Editing a minibinder against a Burkholderia glyoxalase family protein

The target is a glyoxalase/bleomycin resistance/extradiol dioxygenase family protein from Burkholderia.

Target sequence: MARFQPDGWHTVTPRIVVPDPEHLIEFMRSVFHAQGAFRPGLPAEIRIGDSVVMISGEDGLRDPMPAFLYVYVEDTDLTYRRALAAHAIPLEAPADMPYGDRRAMVKDRWGNTWQIATHQRDLPVDEIRSRLAGGG

Starting binder sequence: MTEEEKKYTKILVAIFLATQDAHQAGDKEKDRKLFDILNKKREEAEEKFGEKIIDFFLENLEIYKEELKQ

Co-folded model of the target and the binder:
């Protein structure tokens, strides 16, 4: 009997529906070094790092709904610049967040929001709360 | 920046702006075609010159935009 979950997939997988999945896939490849390809008539299985995102077109039953994803990358500033070079709209320039990530945020041409981050430090909850209370 | 890097940078800027114009005009077929061309050309440029071509490209976009404002 096959395992209930395929190797290399996580228990939860985001799915994005857009009118032109091929072009969203190209955005993801150029910005996040995503792996995978458009499949006519089938959902694409697009891998960013250790995670899969499913990309498909409209089928009359599913309406596009903007995604909001937090994506860990090795270099936030570079990934942010790649996104701008691929026509993403900047929402937040790269900055060090109180919780220990360096983070940027963009909106792509399909209305999806991408938070782009690099984890820099593990911080105890008490220190995070202190930084937030200080207006940091 | 080498002469070859300058050539690629100018090409990338031109395609980017043409894609933006097609998008703003609502020309979906041209927009999609140019977006695909831009991404493939940028991938080619990155393979040849590394990540720095992205910086050259974005810097030239900012300069071009400032010139248009004047």
């Amino acid at each position: 009997m096959a395992r209930f979950q395929p190797d290399g997939w996580h228990t939860v997988t985001p799915r994005i529906v857009v009118p032109d999945p091929e072009h969203l896939i190209e955005f993801m490849r150029s910005v996040f070094h995503a792996q995978g390809a458009f499949r006519p008539g089938l959902p694409a299985e697009i891998r960013i790092g250790d995670s899969v995102v499913m990309i498909s077109g409209e089928d009359g039953l599913r309406d596009p709904m903007p995604a909001f994803l937090y994506v860990y990358v090795e270099d936030t500033d570079l990934t942010y610049r790649r996104a701008l070079a691929a026509h993403a709209i900047p929402l937040e320039a790269p900055a060090d967040m109180p919780y220990g990530d360096r983070r940027a945020m963009v909106k792509d041409r399909w209305g999806n929001t991408w938070q782009i981050a690099t984890h820099q430090r593990d911080l105890p909850v008490d220190e995070i709360r202190s930084r937030l209370a200080g207006g940091g | 920046m080498t002469e070859e890097e300058k050539k690629y940078t100018k090409i990338l800027v031109a395609i980017f702006l043409a894609t933006q114009d097609a998008h703003q005009a609502g020309d979906k077929e041209k927009d999609r075609k140019l977006f695909d061309i831009l991404n493939k050309k940028r991938e080619e440029a990155e393979e040849k010159f590394g990540e720095k071509i992205i910086d050259f490209f974005l810097e030239n976009l900012e300069i071009y935009k400032e010139e248009l404002k004047q």

All structures and binding outcomes here are predictions, untested by experiment.

Round 1. Does changing binder Asp55 to His compromise binding relative to the template, the best design so far and for now the starting one?

Prediction: Yes, it compromises it. Asp55, on helix 3, forms a salt bridge with target Arg81, and the His variant has no reliable pose. A mostly neutral ring is probably a poor replacement for the negative charge.

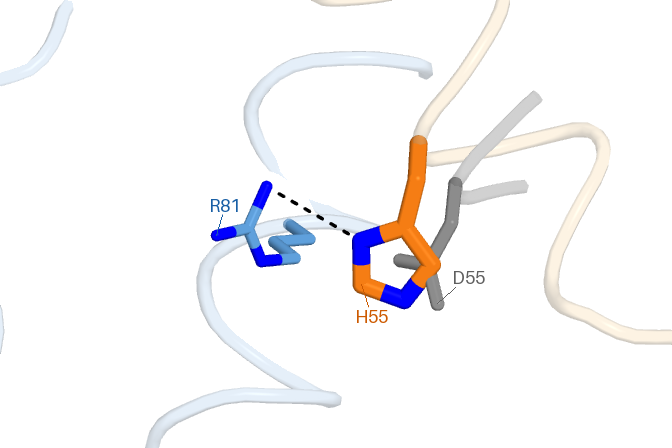
Asp55 to His beside target Arg81, with the old side chain gray, the new one orange and target residues blue. Throughout, dashed lines are the polar contacts of just the one model drawn; the text follows the consensus of the predictions, so the two can differ.

Round 2. How does Phe16 to Thr change affinity for the target?

Prediction: It probably lowers it sharply. Phe16, on helix 1, rests against target Ala85 and His87, with a backbone hydrogen bond to the latter. The variant cannot be placed with confidence, perhaps because Thr is too small to cover this patch.

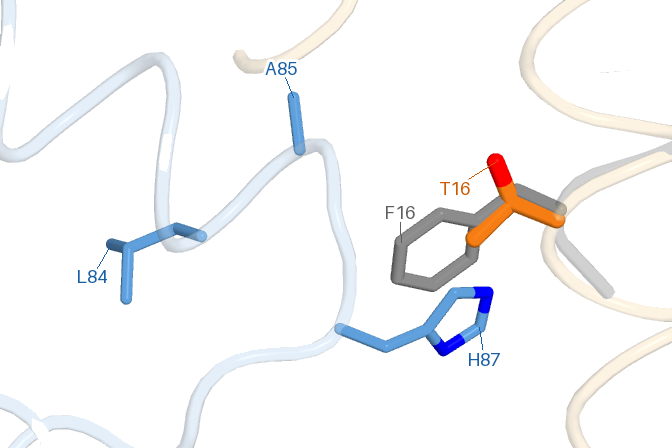
Phe16 to Thr, overlaid on the template's pose, with target Leu84, Ala85 and His87.

Round 3. Judge the Asn39 to Tyr variant: does binding drop?

Prediction: No, it holds about steady. On helix 2, Asn39 only grazes target Glu26, Phe27, Ser30 and Ala86, whereas Tyr packs against them. Binder Asp36 gains a hydrogen bond to target His23, but binder Phe35 loses target His87. The changes may cancel, and the template keeps Asn.

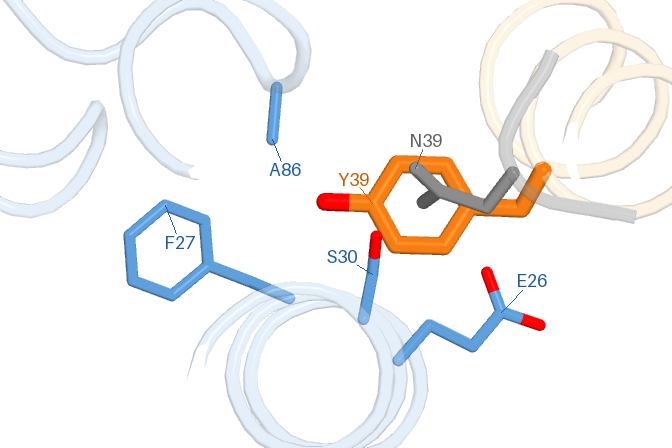
Asn39 to Tyr with target Glu26, Phe27, Ser30 and Ala86.

Round 4. Is binding gained or reduced with Gln20 to Tyr?

Prediction: Greatly reduced. Gln20, on helix 1, lightly brushes target His87, and with Tyr no dependable pose emerges. There may be too little room here for a rigid ring.

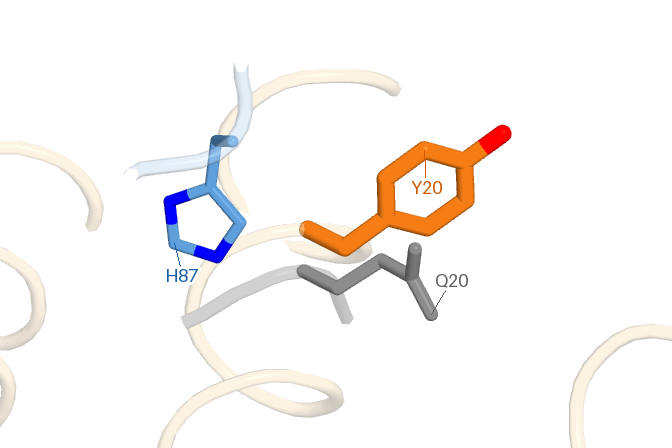
Gln20 to Tyr beside target His87.

Round 5. Does Phe16 to Val compromise binding relative to the template?

Prediction: Yes, it does. The binder's placement again becomes uncertain without the ring that meets target Ala85 and His87. Since Val is nonpolar, hydrophobicity alone seems insufficient.

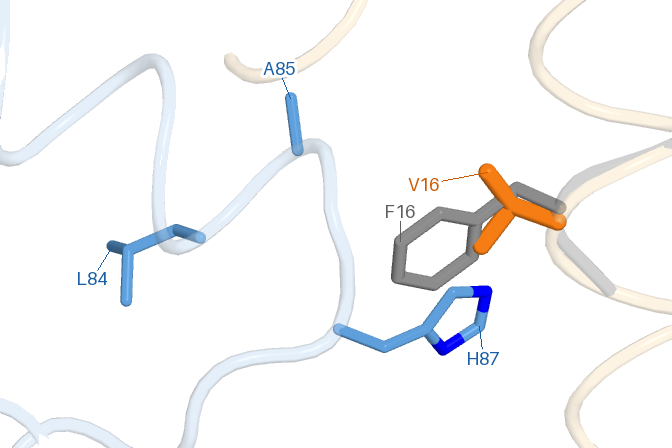
Phe16 to Val, overlaid on the template's pose, with target Leu84, Ala85 and His87.

Round 6. How does Leu17 to Ile change affinity?

Prediction: It probably raises it substantially, and Ile17 enters the template. Neither side chain at this helix 1 position keeps contact with the target. Elsewhere, binder Arg32 gains packing with target Glu22, binder Phe35 reaches target Ala86, and binder Asn39 hydrogen bonds to target Glu26. Binder His23 loses its hydrogen bond to target Arg109, and binder Leu58 leaves target Ala85. Ile may act indirectly, adjusting how the binder's helices sit together.

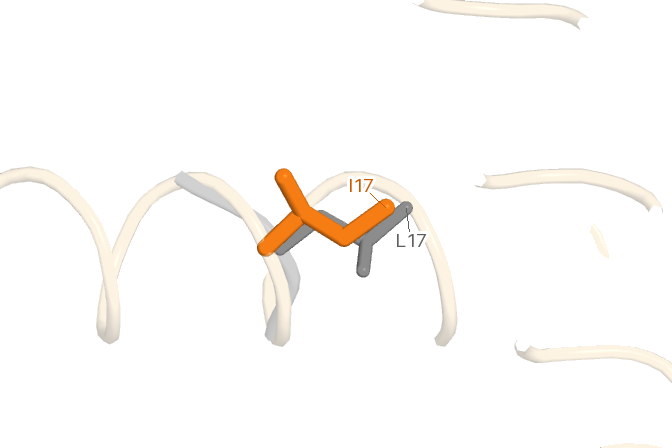
Leu17 to Ile, with no target residue close enough to draw.

Round 7. Judge the Thr19 to Trp variant: does binding drop?

Prediction: Yes, it drops steeply. Thr19, on helix 1, lies against target His87, whereas Trp meets target Lys107 with the binder in a different pose. The bulky ring probably cannot fit the original arrangement.

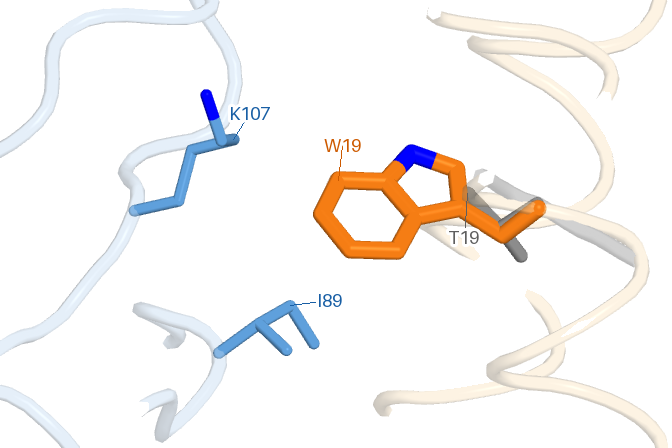
Thr19 to Trp, with the old binder overlaid on the new pose, near target Ile89 and Lys107.

Round 8. Is binding gained or reduced with Thr19 to Tyr?

Prediction: Reduced, by a wide margin. Thr's contact with target His87 gives way to an uncertain pose. Together with the Trp result, this suggests a space suited to a small side chain.

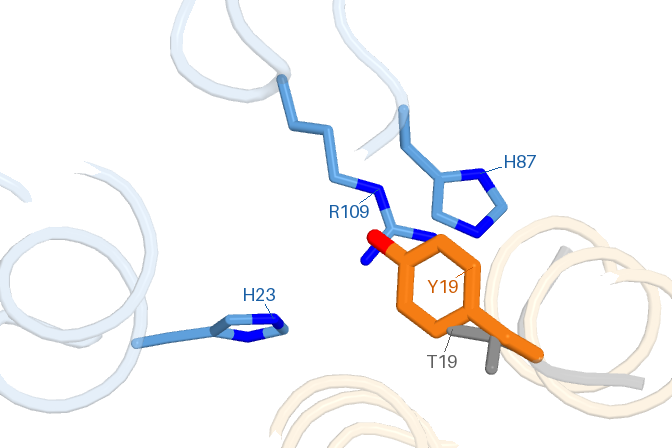
Thr19 to Tyr, overlaid on the template's pose, with target His23, His87 and Arg109.

Round 9. Does Leu38 to Ile compromise binding?

Prediction: Yes, severely. Leu38, on helix 2, skims target Ala85 and His87, while Ile skims only His87. Binder Asn39 also loses its hydrogen bond to target Glu26. These modest differences do not readily explain so large an effect.

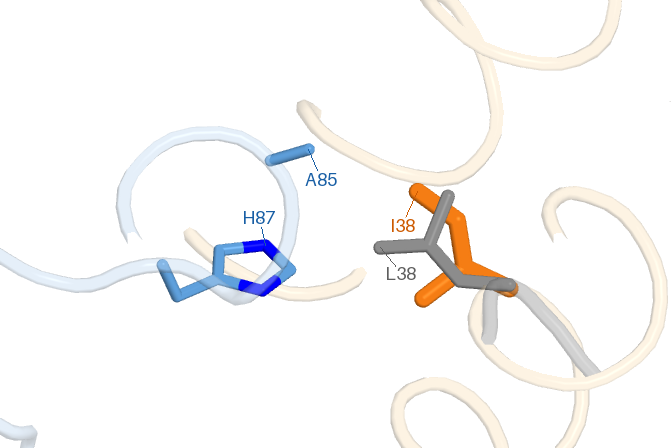
Leu38 to Ile near target Ala85 and His87.

Round 10. How does Leu38 to Asp change affinity?

Prediction: It probably lowers it. Asp gains a hydrogen bond to target His87, but binder Phe35 trades target Glu26 and Phe27 for Arg109 and Trp110. Binder Arg32 leaves target Glu22 and gains a backbone hydrogen bond with target His23. The new bonds apparently fail to repay the disturbed packing.

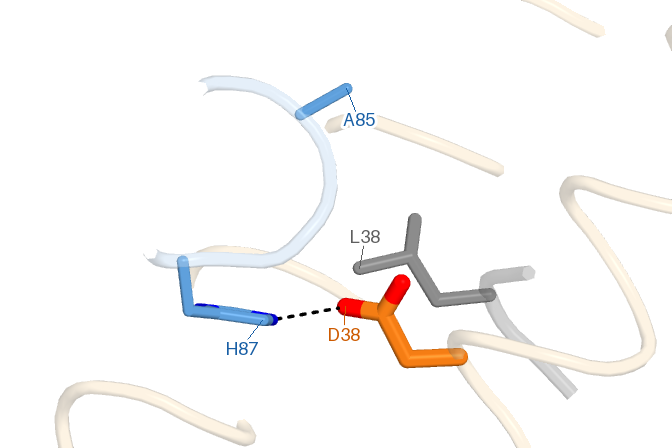
Leu38 to Asp near target Ala85 and His87.

Round 11. Judge the Phe35 to Leu variant: does binding drop?

Prediction: Yes, it drops. From helix 2, Phe35 spans target His23, Glu26, Phe27, Ala86 and His87, of which Leu retains only His23. Hydrogen bonds appear elsewhere, though the one from binder Asn39 to target Glu26 goes. A broad, flat ring seems to fill this site better.

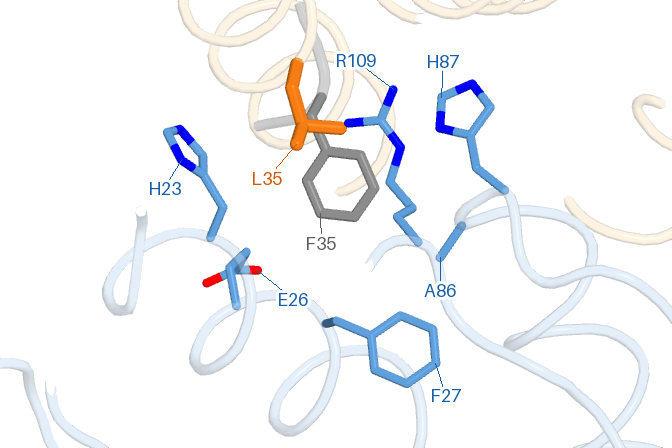
Phe35 to Leu with target His23, Glu26, Phe27, Ala86, His87 and Arg109.

Round 12. Is binding gained or reduced with binder His23 to Asp?

Prediction: Heavily reduced. This helix 1 histidine leans on target Arg109. An acid might look like a natural partner for arginine, yet the variant finds no convincing pose. Binder Asp31 already pairs with that arginine, so another negative charge nearby may be unwelcome.

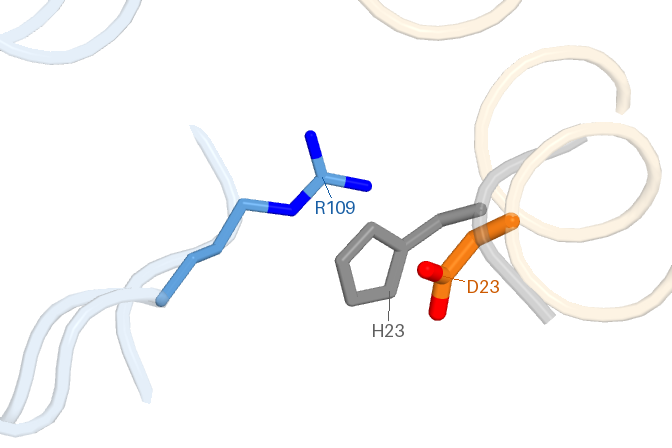
Binder His23 to Asp, overlaid on the template's pose, beside target Arg109.

Round 13. Does Ile11 to Glu compromise binding relative to the template?

Prediction: No, it is an improvement, and Glu11 joins Ile17 in the template. Neither Ile nor Glu at this helix 1 position touches the target consistently, so the contacts offer no explanation. Glu might suit the binder's own helix or surface better.

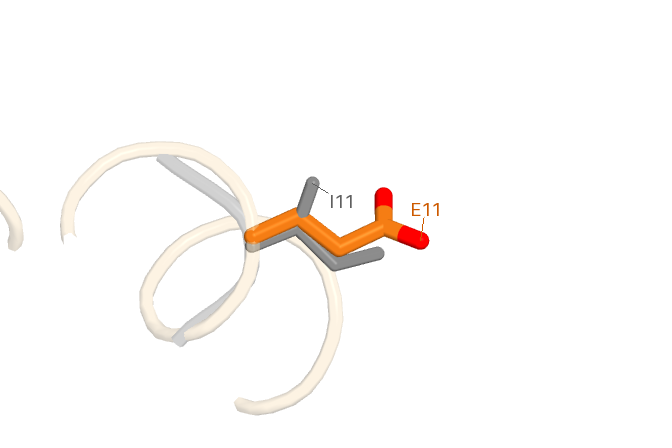
Ile11 to Glu, with no target residue close enough to draw.

Round 14. How does Arg32 to Ser change affinity?

Prediction: It probably lowers it a great deal. Arg32, on helix 2, lies along target Glu22 and His23. Ser packs against and hydrogen bonds to that histidine but misses the glutamate. Among other shifts, binder Asn39 loses its bond to target Glu26. Arginine's reach, and perhaps its charge, seem to suit this acidic stretch.

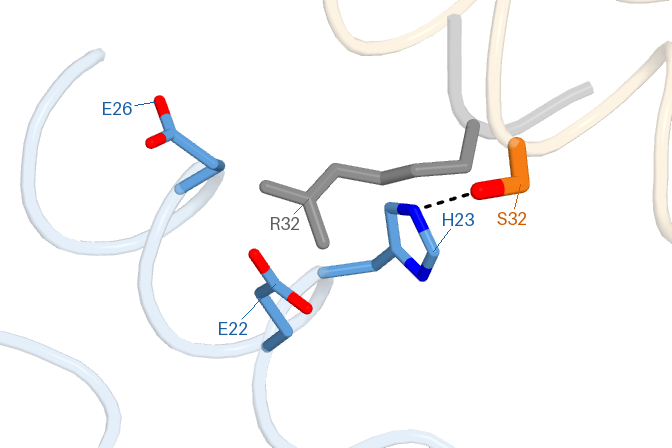
Arg32 to Ser with target Glu22, His23 and Glu26.

Round 15. Judge the Ile15 to Leu variant: does binding drop?

Prediction: No, it stays roughly level. Neither residue at this helix 1 position makes lasting contact with the target. Binder Phe35 loses its packing against target His87, apparently at little cost. The template keeps Ile15.

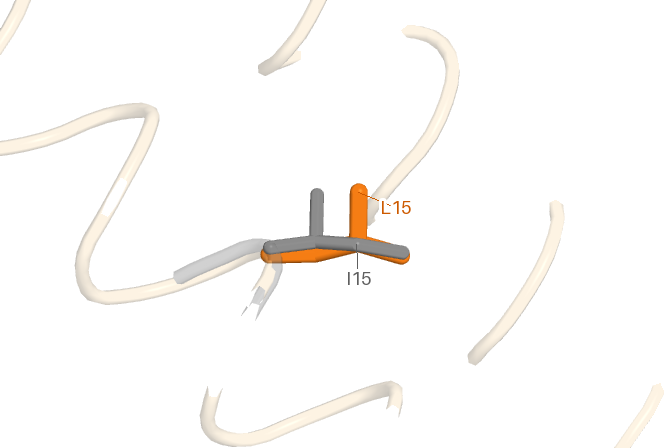
Ile15 to Leu, with no target residue close enough to draw.

Round 16. Is binding gained or reduced with binder His23 to Asn?

Prediction: Neither; it is essentially unchanged. Asn rests against target Arg109 as His does, and the template keeps His. Because Asn resembles Asp in size, the earlier loss with Asp more likely reflects charge than the missing ring.

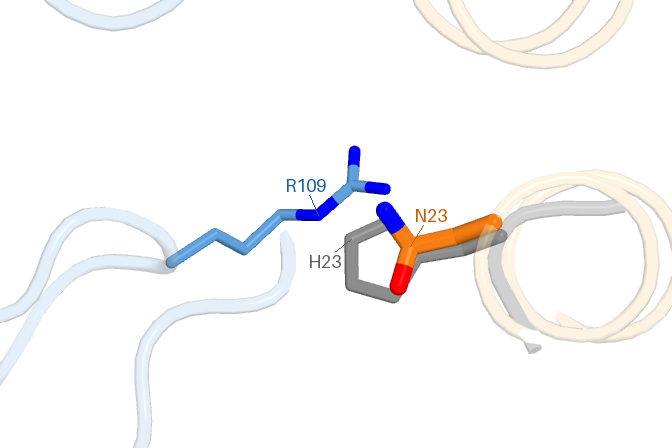
Binder His23 to Asn beside target Arg109.

Round 17. Does Phe49 to Val compromise binding?

Prediction: Yes, it does. Neither side chain at this helix 2 position steadily touches the target. Yet binder Asn39 loses its bond to target Glu26, and binder Glu51 loses its salt bridge to target Arg81 while escaping the like charge of target Asp75. The large ring may brace the helices that present these residues.

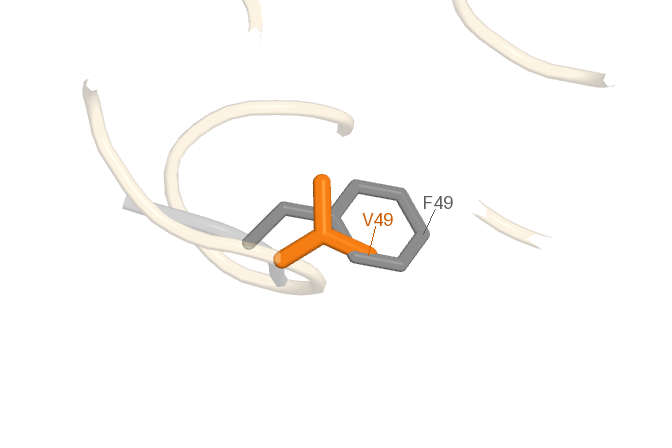
Phe49 to Val, with no target residue close enough to draw.

Round 18. How does Phe16 to Leu change affinity?

Prediction: It probably lowers it markedly. Phe's packing against target Ala85 and His87 gives way to no trustworthy pose. With Thr, Val and Leu all falling short, the aromatic ring's size and shape appear to matter.

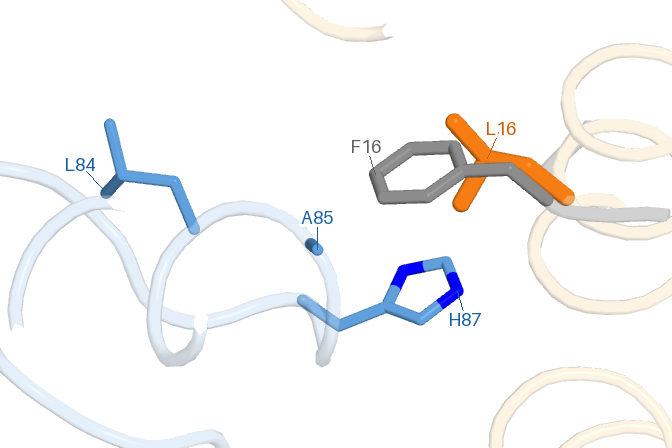
Phe16 to Leu, overlaid on the template's pose, with target Leu84, Ala85 and His87.

Round 19. Judge Phe35 to Leu on the template that now carries Glu11: does binding drop?

Prediction: Yes, it drops here too. Leu keeps target His23 and reaches Arg109, but gives up target Glu26, Phe27, Ala86 and His87. Binder Asn39 again loses its bond to target Glu26, and a new salt bridge from binder Arg32 to target Asp20 apparently cannot compensate.

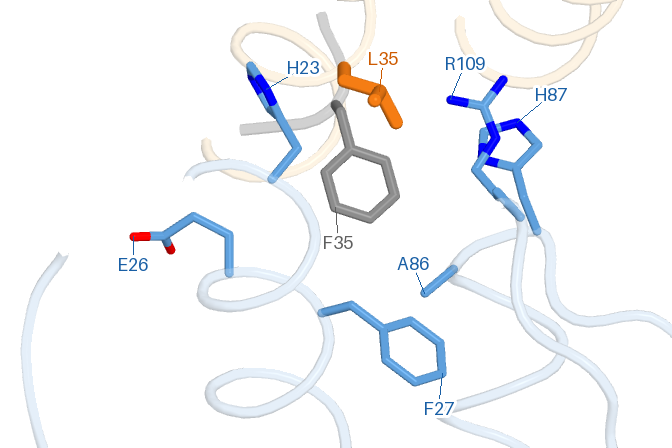
Phe35 to Leu with target His23, Glu26, Phe27, Ala86, His87 and Arg109.

The best design overall carries Leu17 to Ile and Ile11 to Glu, and is predicted to bind far better than the start, with a confidently modelled interface.

Final binder sequence: MTEEEKKYTKELVAIFIATQDAHQAGDKEKDRKLFDILNKKREEAEEKFGEKIIDFFLENLEIYKEELKQ

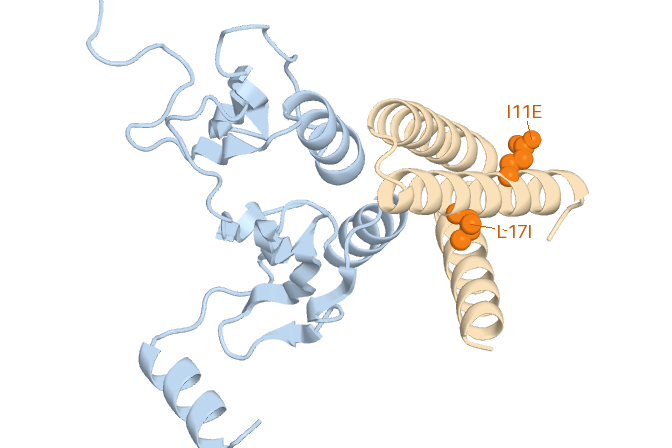
The final complex, target pale blue and binder pale orange, with the edited side chains Glu11 and Ile17 as orange spheres.

The predictions favor a binder with aromatic rings around target His87: Phe16, which also covers target Ala85, and Phe35, which extends to target His23, Glu26, Phe27 and Ala86. Nearby on the binder, they favor a small Thr19, a flexible, polar Gln20, Leu at 38 and a long Arg32. Binder position 23 accepts His or Asn against target Arg109.

Around this center, the modelled binder offers acids to the target's arginines: Asp31 to Arg109, Glu46 to Arg82, and Glu51 and Asp55 to Arg81, although only Asp55 is tested by an edit. Binder Asn39 and Arg42 hydrogen bond to target Ser30, while the binder's nonpolar Ile54, Phe57 and Leu58 cover target Arg81, Leu84 and Ala85. Away from the target, the predictions prefer Glu11, Ile17 and Phe49.

In the binder, they argue against shrinking Phe16, Phe35, Phe49 or Arg32, putting bulky rings at 19 or 20, placing Asp at 23, swapping Leu38 for Ile or Asp, and giving up the acid at 55.